Student: The target is a phage-associated DNA helicase, or possibly one domain of it: MHDINVKFHDFSHVFIECDESTFHELRDYFSFEADGYKFNPKYRYGHWDGRIRLLNYDRLLPFGLVGQIRKFANSMGYSVYFEPKIFETEEITRKDFDDWLGNLNIYSGSKKIEPHWYQKDAVFEGLVNRRRILNLPTSAGKSLIQCLLARYYVENYEGKILIIVPTTALG

The starting design is a nanobody, numbered sequentially along its chain: EVQLQASGGGLVQAGGSLRLSCAASRSISDFNSMGWYRQAPGKQRELVASILSDGSTYYPDSVKGRFAISRDNAENTVYLQMNSLKPEDTAVYYCNTVDPYDRLFWGQGTQVTVSS

Backbone model:
């Protein structure tokens, strides 16, 4: 019925249902040139066009890109349907989160540590708004925040976790 | 390198059933996904069924409720059970696999013909 049907897959991805020609158009739309691609042997020998594609052959697209699907569809005159579950938010209270966090024993080496209030707040916001961009200062202890987010998801969901960082921003 | 061989096609009356098999030449990782596609003359190849590494299955509306994909990792085989077949299901059916590195491997097709 619709040219593009977007279905919930899990907390990190959606599934894209469409015909093969539209699928390849979407793969190109959700792509960019890889840094240094001209020096990659796969490119040099014609096995790769030098582009990174975020829509994979399993037809999975990262959840954070869902908004761009409508922009693509509008520009091409395609109809699109979004499964309602895609727009549902996580239902965790601050009390439940504080209780969960309080039962953790977090160590740096042999020393037990306690997250700072802003780290606790950042983790909670990340859990409540599953696809939120957190704009934090470099000194904010992002590694602890990422670890706590990953710990929560491993305990409460099955699946894989992808952490994407800029090459110069590890810290 | 994975080689895929689809089989089980044939001629069947409308309303009938067929079971397609797709056997891999070597062990396929549990982390691979498997899919069935079909192509009728003059049409694009279209997804018919997909089973991902996490066990999730996807079907287009045209076959949902009539077709079922399953996999047997011990036999390195994926199946497509096709029930309530219609003449518009007539096509060459292909299987594929996608590995964890997003590499796509196709099998040779098997013809399914549904007579009215």
């Amino acid at each position: 019925m619709h040219d593009i049907n977007v279905k919930f897959h899990d907390f990190s991805h959606v599934f894209i249902e469409c015909d093969e020609s539209t699928f390849h158009e979407l793969r190109d739309y959700f792509s960019f040139e890889a840094d240094g691609y001209k020096f990659n042997p796969k490119y040099r020998y014609g096995h790769w066009d030098g582009r990174i594609r975020l829509l994979n052959y399993d037809r999975l697209l990262p959840f954070g890109l869902v908004g761009q699907i409508r922009k693509f569809a509008n520009s091409m005159g395609y109809s699109v349907y979004f499964e309602p579950k895609i727009f549902e938010t996580e239902e965790i209270t601050r009390k439940d989160f504080d209780d969960w966090l309080g039962n953790l024993n977090i160590y740096s080496g042999s020393k037990k540590i306690e997250p700072h209030w802003y780290q606790k707040d950042a983790v909670f916001e990340g859990l409540v708004n599953r696809r939120r961009i957190l704009n934090l200062p470099t000194s904010a202890g992002k590694s602890l925040i990422q670890c706590l987010l990953a710990r929560y998801y491993v305990e409460n969901y099955e699946g894989k976790i992808l952490i994407i960082v800029p090459t110069t921003a590890l810290g | 390198e994975v080689q895929l061989q689809a089989s089980g096609g044939g001629l069947v009356q409308a309303g009938g059933s067929l079971r397609l098999s797709c056997a891999a030449s070597r062990s396929i990782s549990d982390f691979n996904s498997m899919g069935w596609y079909r192509q009728a003359p003059g049409k694009q190849r279209e997804l018919v069924a997909s089973i991902l590494s996490d066990g999730s299955t996807y079907y287009p509306d045209s076959v949902k409720g009539r077709f079922a994909i399953s996999r047997d990792n011990a036999e390195n085989t994926v199946y497509l059970q096709m029930n309530s077949l219609k003449p518009e299901d007539t096509a060459v059916y292909y299987c594929n696999t996608v590995d964890p590195y997003d590499r796509l491997f196709w099998g040779q097709g098997t013809q399914v013909t549904v007579s009215s």

How does it sit on the target?

Tutor: No binder here has been made or tested, and both the structures and the outcomes are computed. The binder's CDR2 lies against the target's strands: Y58 rests on target H9 and F15, both Y58 and D54 hydrogen-bond to H9, and L52 touches target D58 and L60.

In CDR3, binder V98, D102 and L104 gather around target Y57 in a loop, and D102 forms a salt bridge with R27 on a target helix. Binder S33 in CDR1 hydrogen-bonds to target D58. From the framework, Q44 bonds to target S21 and L47 leans on target R59.

Student: What does S56R/Y58W/Y59Q do to the binder?

Tutor: Predicted affinity falls sharply, and no reliable pose emerges. Binder S56 only grazes target H9, and Y59 only grazes target K7 and E17. Binder Y58 is more firmly engaged, so replacing it may be the costly part, but the three mutations cannot be separated.

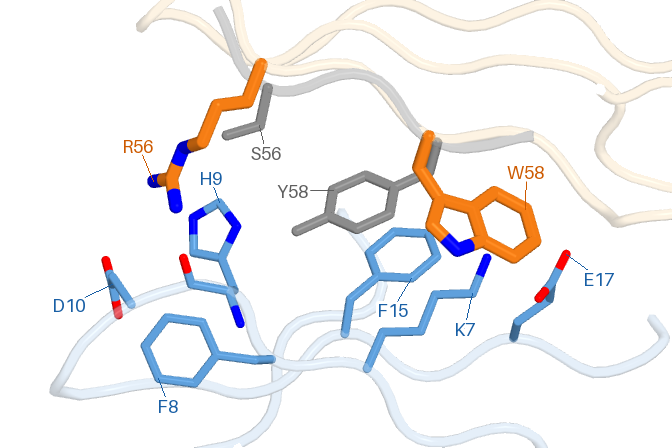
Y58W and S56R laid onto the earlier pose near target H9, F15 and E17, with old side chains gray, new ones orange and target residues blue. Each close-up shows one of several predicted models, with close polar atoms joined by dashes; the text follows the consensus of the predictions, so the two can differ.

Student: How about L52H/S56Y/D102L?

Tutor: It comes out far behind in the prediction, with no dependable placement. Leucine cannot make binder D102's salt bridge to target R27, and histidine puts a polar ring where L52 meets target D58 and L60. Either could hurt, and the effect of S56Y is unknown.

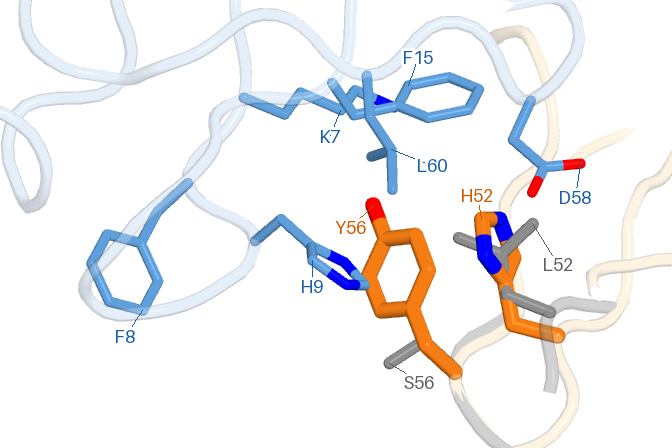
L52H and S56Y laid onto the earlier pose near target H9, F15, D58 and L60.

Student: And Y58F alone?

Tutor: Predicted affinity decreases steeply, and the pose becomes uncertain. Phenylalanine keeps the ring that lies on target H9 and F15 but lacks the hydroxyl, which suggests that the hydrogen bond to H9 helps hold the starting design in place.

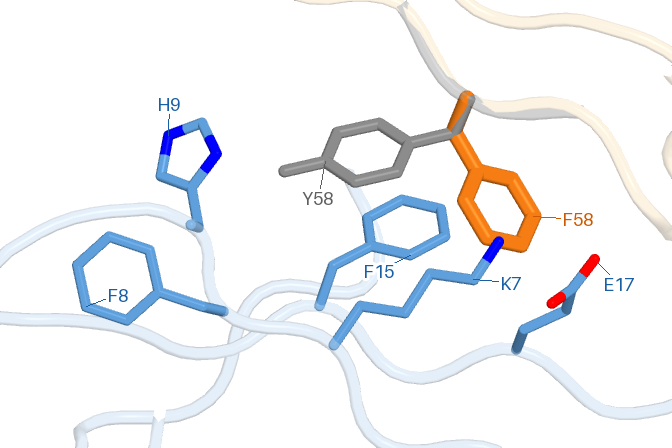
Y58F laid onto the earlier pose near target H9, F15 and E17.

Student: What happens with L52K?

Tutor: This design is far inferior by the score and has no convincing pose. Lysine might seem a natural partner for target D58, but binder L52 also touches target L60. A charge is probably hard to accommodate in that partly nonpolar spot.

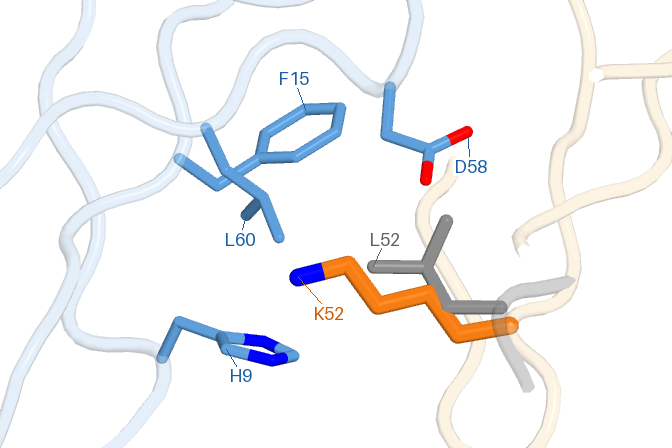
L52K laid onto the earlier pose near target D58 and L60.

Student: What about R103D?

Tutor: Predicted affinity rises. The arginine in CDR3 has no lasting contact with the target, whereas the aspartate forms a salt bridge with K42 on a target helix. Reversing the charge plausibly turns a repulsive neighbor into a partner. This design becomes the incumbent, and R103D is carried forward.

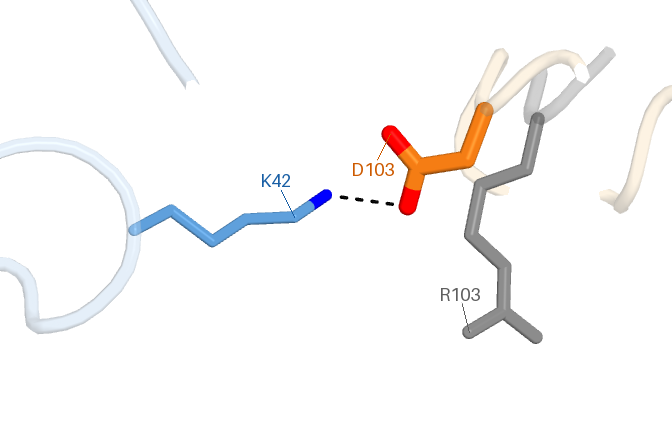
R103D beside target K42.

Student: How does Y58F fare on that background?

Tutor: It comes out behind the incumbent in the prediction, though this time it has a pose. The ring stays on target F15 and touches E17, but loses both its packing and its hydrogen bond with H9. On both backgrounds, the hydroxyl appears useful.

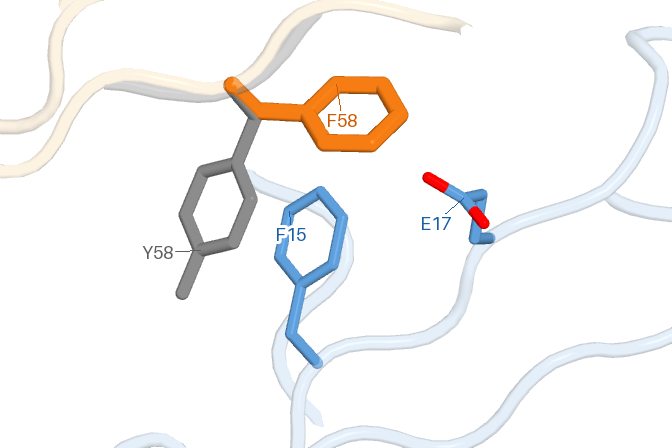
Y58F near target F15 and E17, with the old binder laid onto the new pose.

Student: And D54S?

Tutor: Predicted affinity drops a long way, and the binder cannot be placed with confidence. Binder D54 hydrogen-bonds to target H9. Serine is shorter and uncharged, so it may fail to keep that bond, with nothing else in this design to compensate.

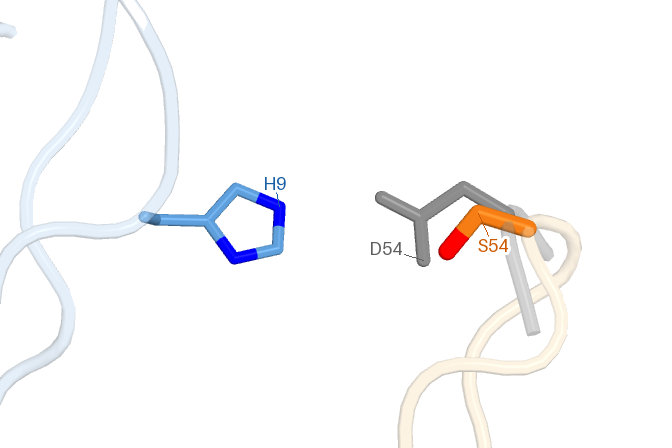
D54S laid onto the earlier pose near target H9.

Student: What comes of S33Y/V98Y/D102Y?

Tutor: The design trails far behind in the prediction, without a settled pose. Three large rings replace smaller side chains: S33, which bonds to target D58; V98, which touches target Y57; and D102, which pairs with target R27. Crowding and the loss of charge are both plausible causes.

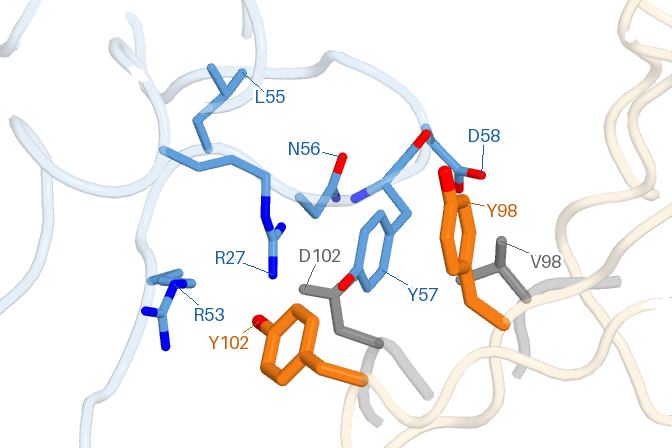
D102Y and V98Y laid onto the earlier pose near target R27, N56, Y57 and D58.

Student: How about F31A/S56H/Y58N?

Tutor: Predicted affinity decreases. Binder H56 rests on target H9, which serine only brushes, and binder D61 gains a salt bridge to target K7. However, N58 keeps only the contact with target F15, and A31 loses a faint touch on target K160. Losing the tyrosine may outweigh the gains, though no mutation is isolated here.

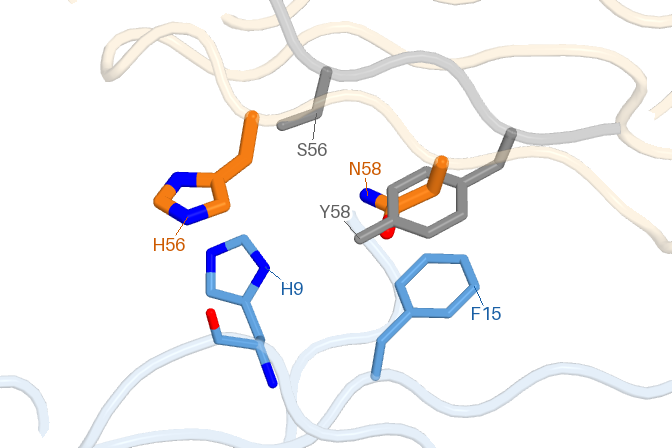
Y58N and S56H beside target H9 and F15.

Student: What does D102E do?

Tutor: Predicted affinity falls sharply. Yet glutamate keeps the salt bridge to target R27, the packing on target N56 and Y57, and the hydrogen bond to Y57's backbone. Elsewhere, binder L47 loses contact with target R59. The extra methylene may shift the binder, but the contacts do not really explain so large a drop.

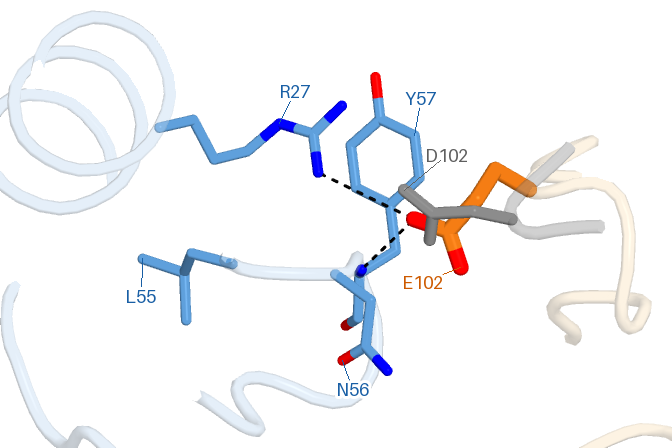
D102E beside target R27, N56 and Y57.

Student: And D102T?

Tutor: It is also far inferior by the score, and no trustworthy pose remains. Threonine has no charge to offer target R27. Together with the glutamate result, this suggests that the site needs both the charge and the short reach of aspartate.

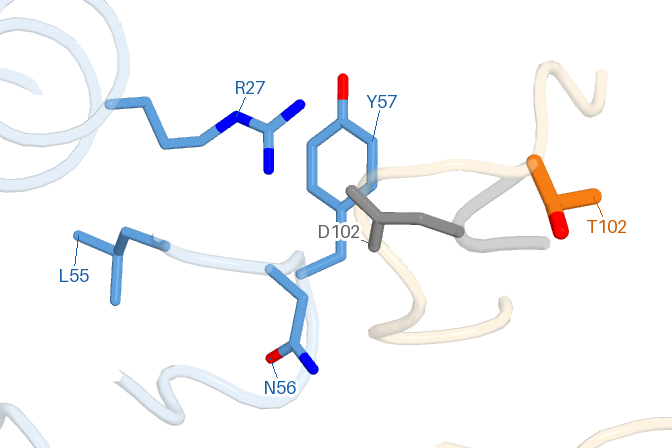
D102T laid onto the earlier pose near target R27, N56 and Y57.

Student: What about V98I?

Tutor: It comes out behind in the prediction. In the incumbent, binder V98 lies against target Y57, and isoleucine touches both Y57 and target D58. The added contact brings no predicted benefit, perhaps because the space is already snug.

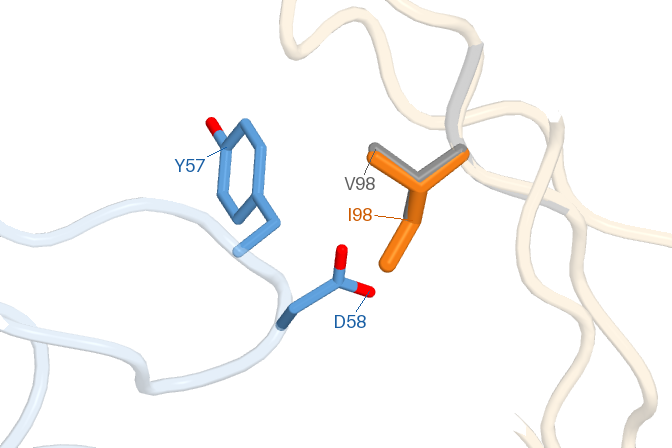
V98I near target Y57 and D58, with the old binder laid onto the new pose.

Student: How does F31Y compare?

Tutor: Predicted affinity is essentially unchanged, so the incumbent stays. Binder F31 in CDR1 only skims target K160, and tyrosine finds no stable partner. The position seems peripheral.

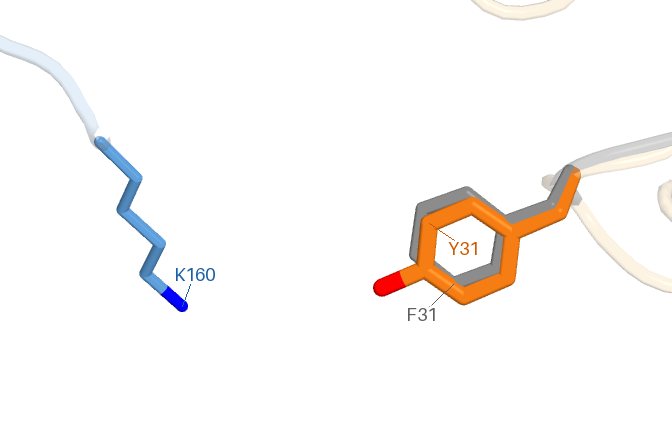
F31Y near target K160.

Student: And F31Y/D103S/L104Y?

Tutor: Predicted affinity decreases greatly, with no reliable pose. Serine gives up the salt bridge to target K42, and tyrosine adds bulk where binder L104 meets target Y57. Since F31Y alone is neutral, suspicion falls on those two CDR3 mutations.

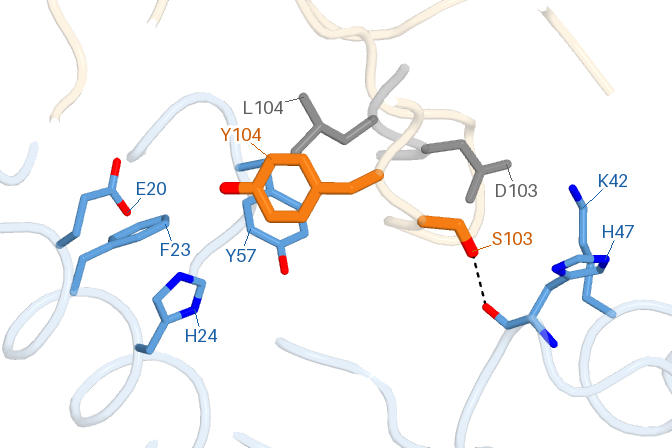
L104Y and D103S near target K42 and Y57.

Student: What happens with V98F?

Tutor: The prediction puts it far behind, and its placement is uncertain. A ring might be expected to stack on target Y57, but valine outperforms both isoleucine and phenylalanine. There is probably little spare room at this position.

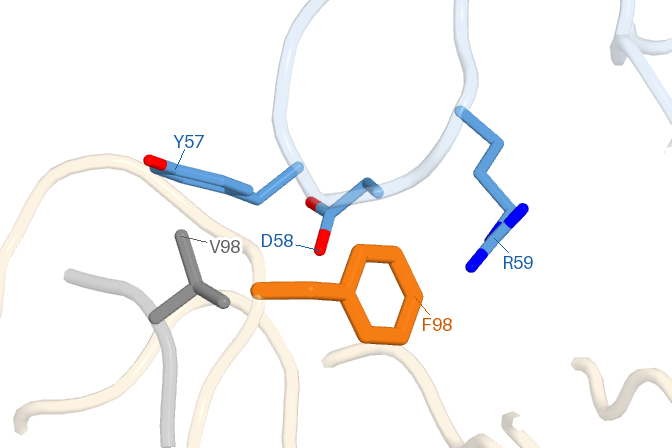
V98F laid onto the earlier pose near target Y57, D58 and R59.

Student: What about F31Y/D54K/L104Y?

Tutor: By the score it is far inferior, again without a credible pose. Lysine replaces the aspartate that bonds to target H9, and tyrosine replaces the leucine against target Y57. Both designs containing L104Y fare badly, but each also removes an engaged aspartate, so the blame is unclear.

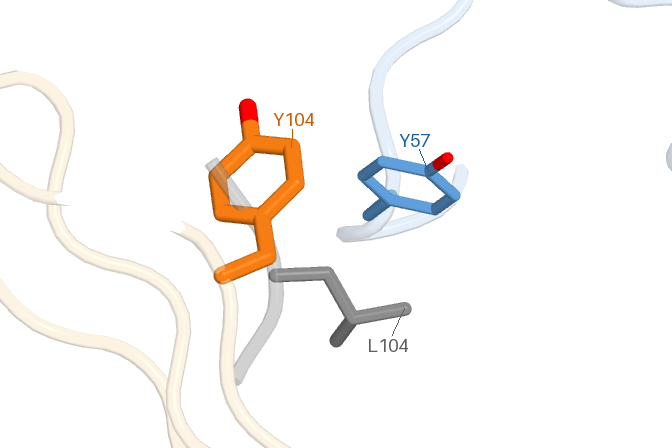
L104Y laid onto the earlier pose near target Y57.

Student: How does F31Y/D54S/S56W fare?

Tutor: Predicted affinity increases, and this becomes the incumbent with all three mutations. Binder W56 lies across target H9 and F15, where serine scarcely reaches H9. Neither Y31 nor S54 holds a lasting contact. Binder Y58 moves its hydrogen bond from target H9 to E17 and also packs there. Binder Q44 gains a bond to the backbone of target E20, while L52 leaves target L60.

Alone, D54S is strongly unfavorable and F31Y is neutral. The broad tryptophan ring therefore probably compensates for the lost bonds to H9, although S56W never appears by itself.

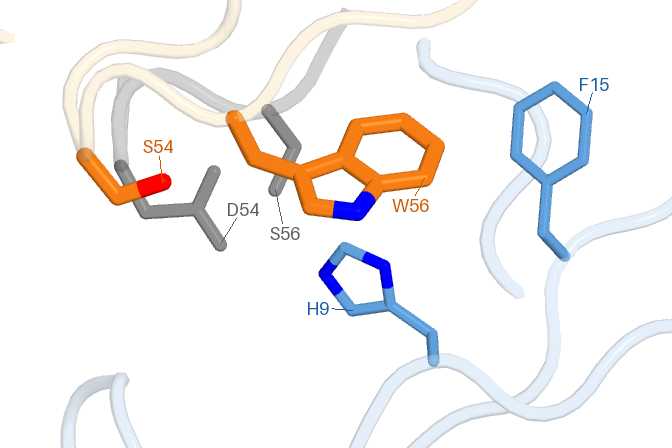
S56W and D54S beside target H9 and F15.

Student: And Y31F/D102R/L104I?

Tutor: Predicted affinity falls far below the incumbent's, and the binder adopts a different pose. Binder R102 now bonds to target Q68 and the backbone of target Y29, while I104 leaves target Y57 for F72, S75 and M76. Binder F31, like Y31, has no steady contact. Arginine would repel target R27 in the earlier pose, which may explain the move, though three residues change together.

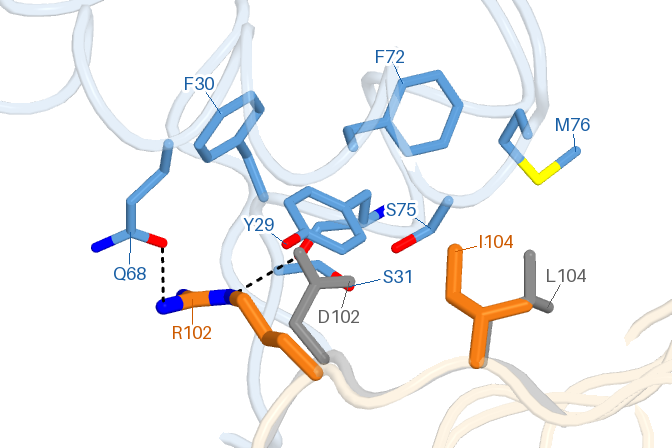
D102R and L104I near target Y29, Q68, F72, S75 and M76, with the old binder laid onto the new pose.

Student: Which design is best overall?

Tutor: The one carrying F31Y/D54S/S56W/R103D. It comes out far ahead of the start in the prediction, and its interface is modelled with moderate confidence: EVQLQASGGGLVQAGGSLRLSCAASRSISDYNSMGWYRQAPGKQRELVASILSSGWTYYPDSVKGRFAISRDNAENTVYLQMNSLKPEDTAVYYCNTVDPYDDLFWGQGTQVTVSS

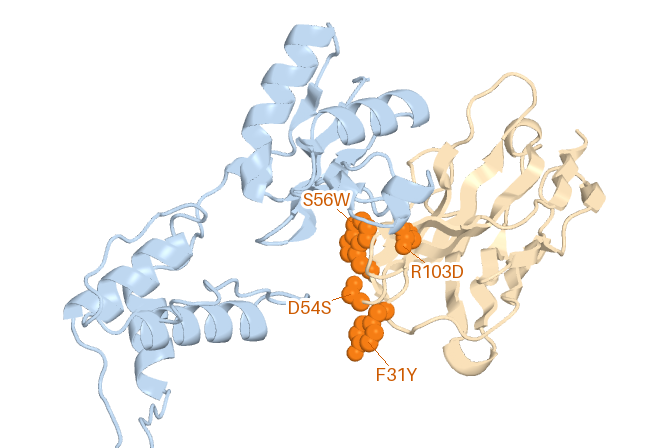
The whole final complex, with the target pale blue, the binder pale orange and the side chains that differ from the start as orange spheres.

Student: What does this target want from a binder?

Tutor: The predictions favor two aspartates in the binder's CDR3: D102 facing target R27 and D103 facing target K42. Around target Y57, they favor modest aliphatic side chains, with valine at binder position 98 and, less certainly, leucine at 104.

On the target's strands, they favor aromatic rings from CDR2: W56 over H9 and F15, and Y58 on F15 with its hydroxyl available for E17. Binder L52 and S33 meet target D58. The framework adds Y37 and L47 at target R59, and Q44 at target D19 to S21, though no mutation probes those three. Binder position 31 seems to matter little.

The predictions argue against lengthening or neutralizing binder D102, enlarging V98, putting lysine at 52, removing Y58's hydroxyl, or giving up D54 without another way to engage target H9.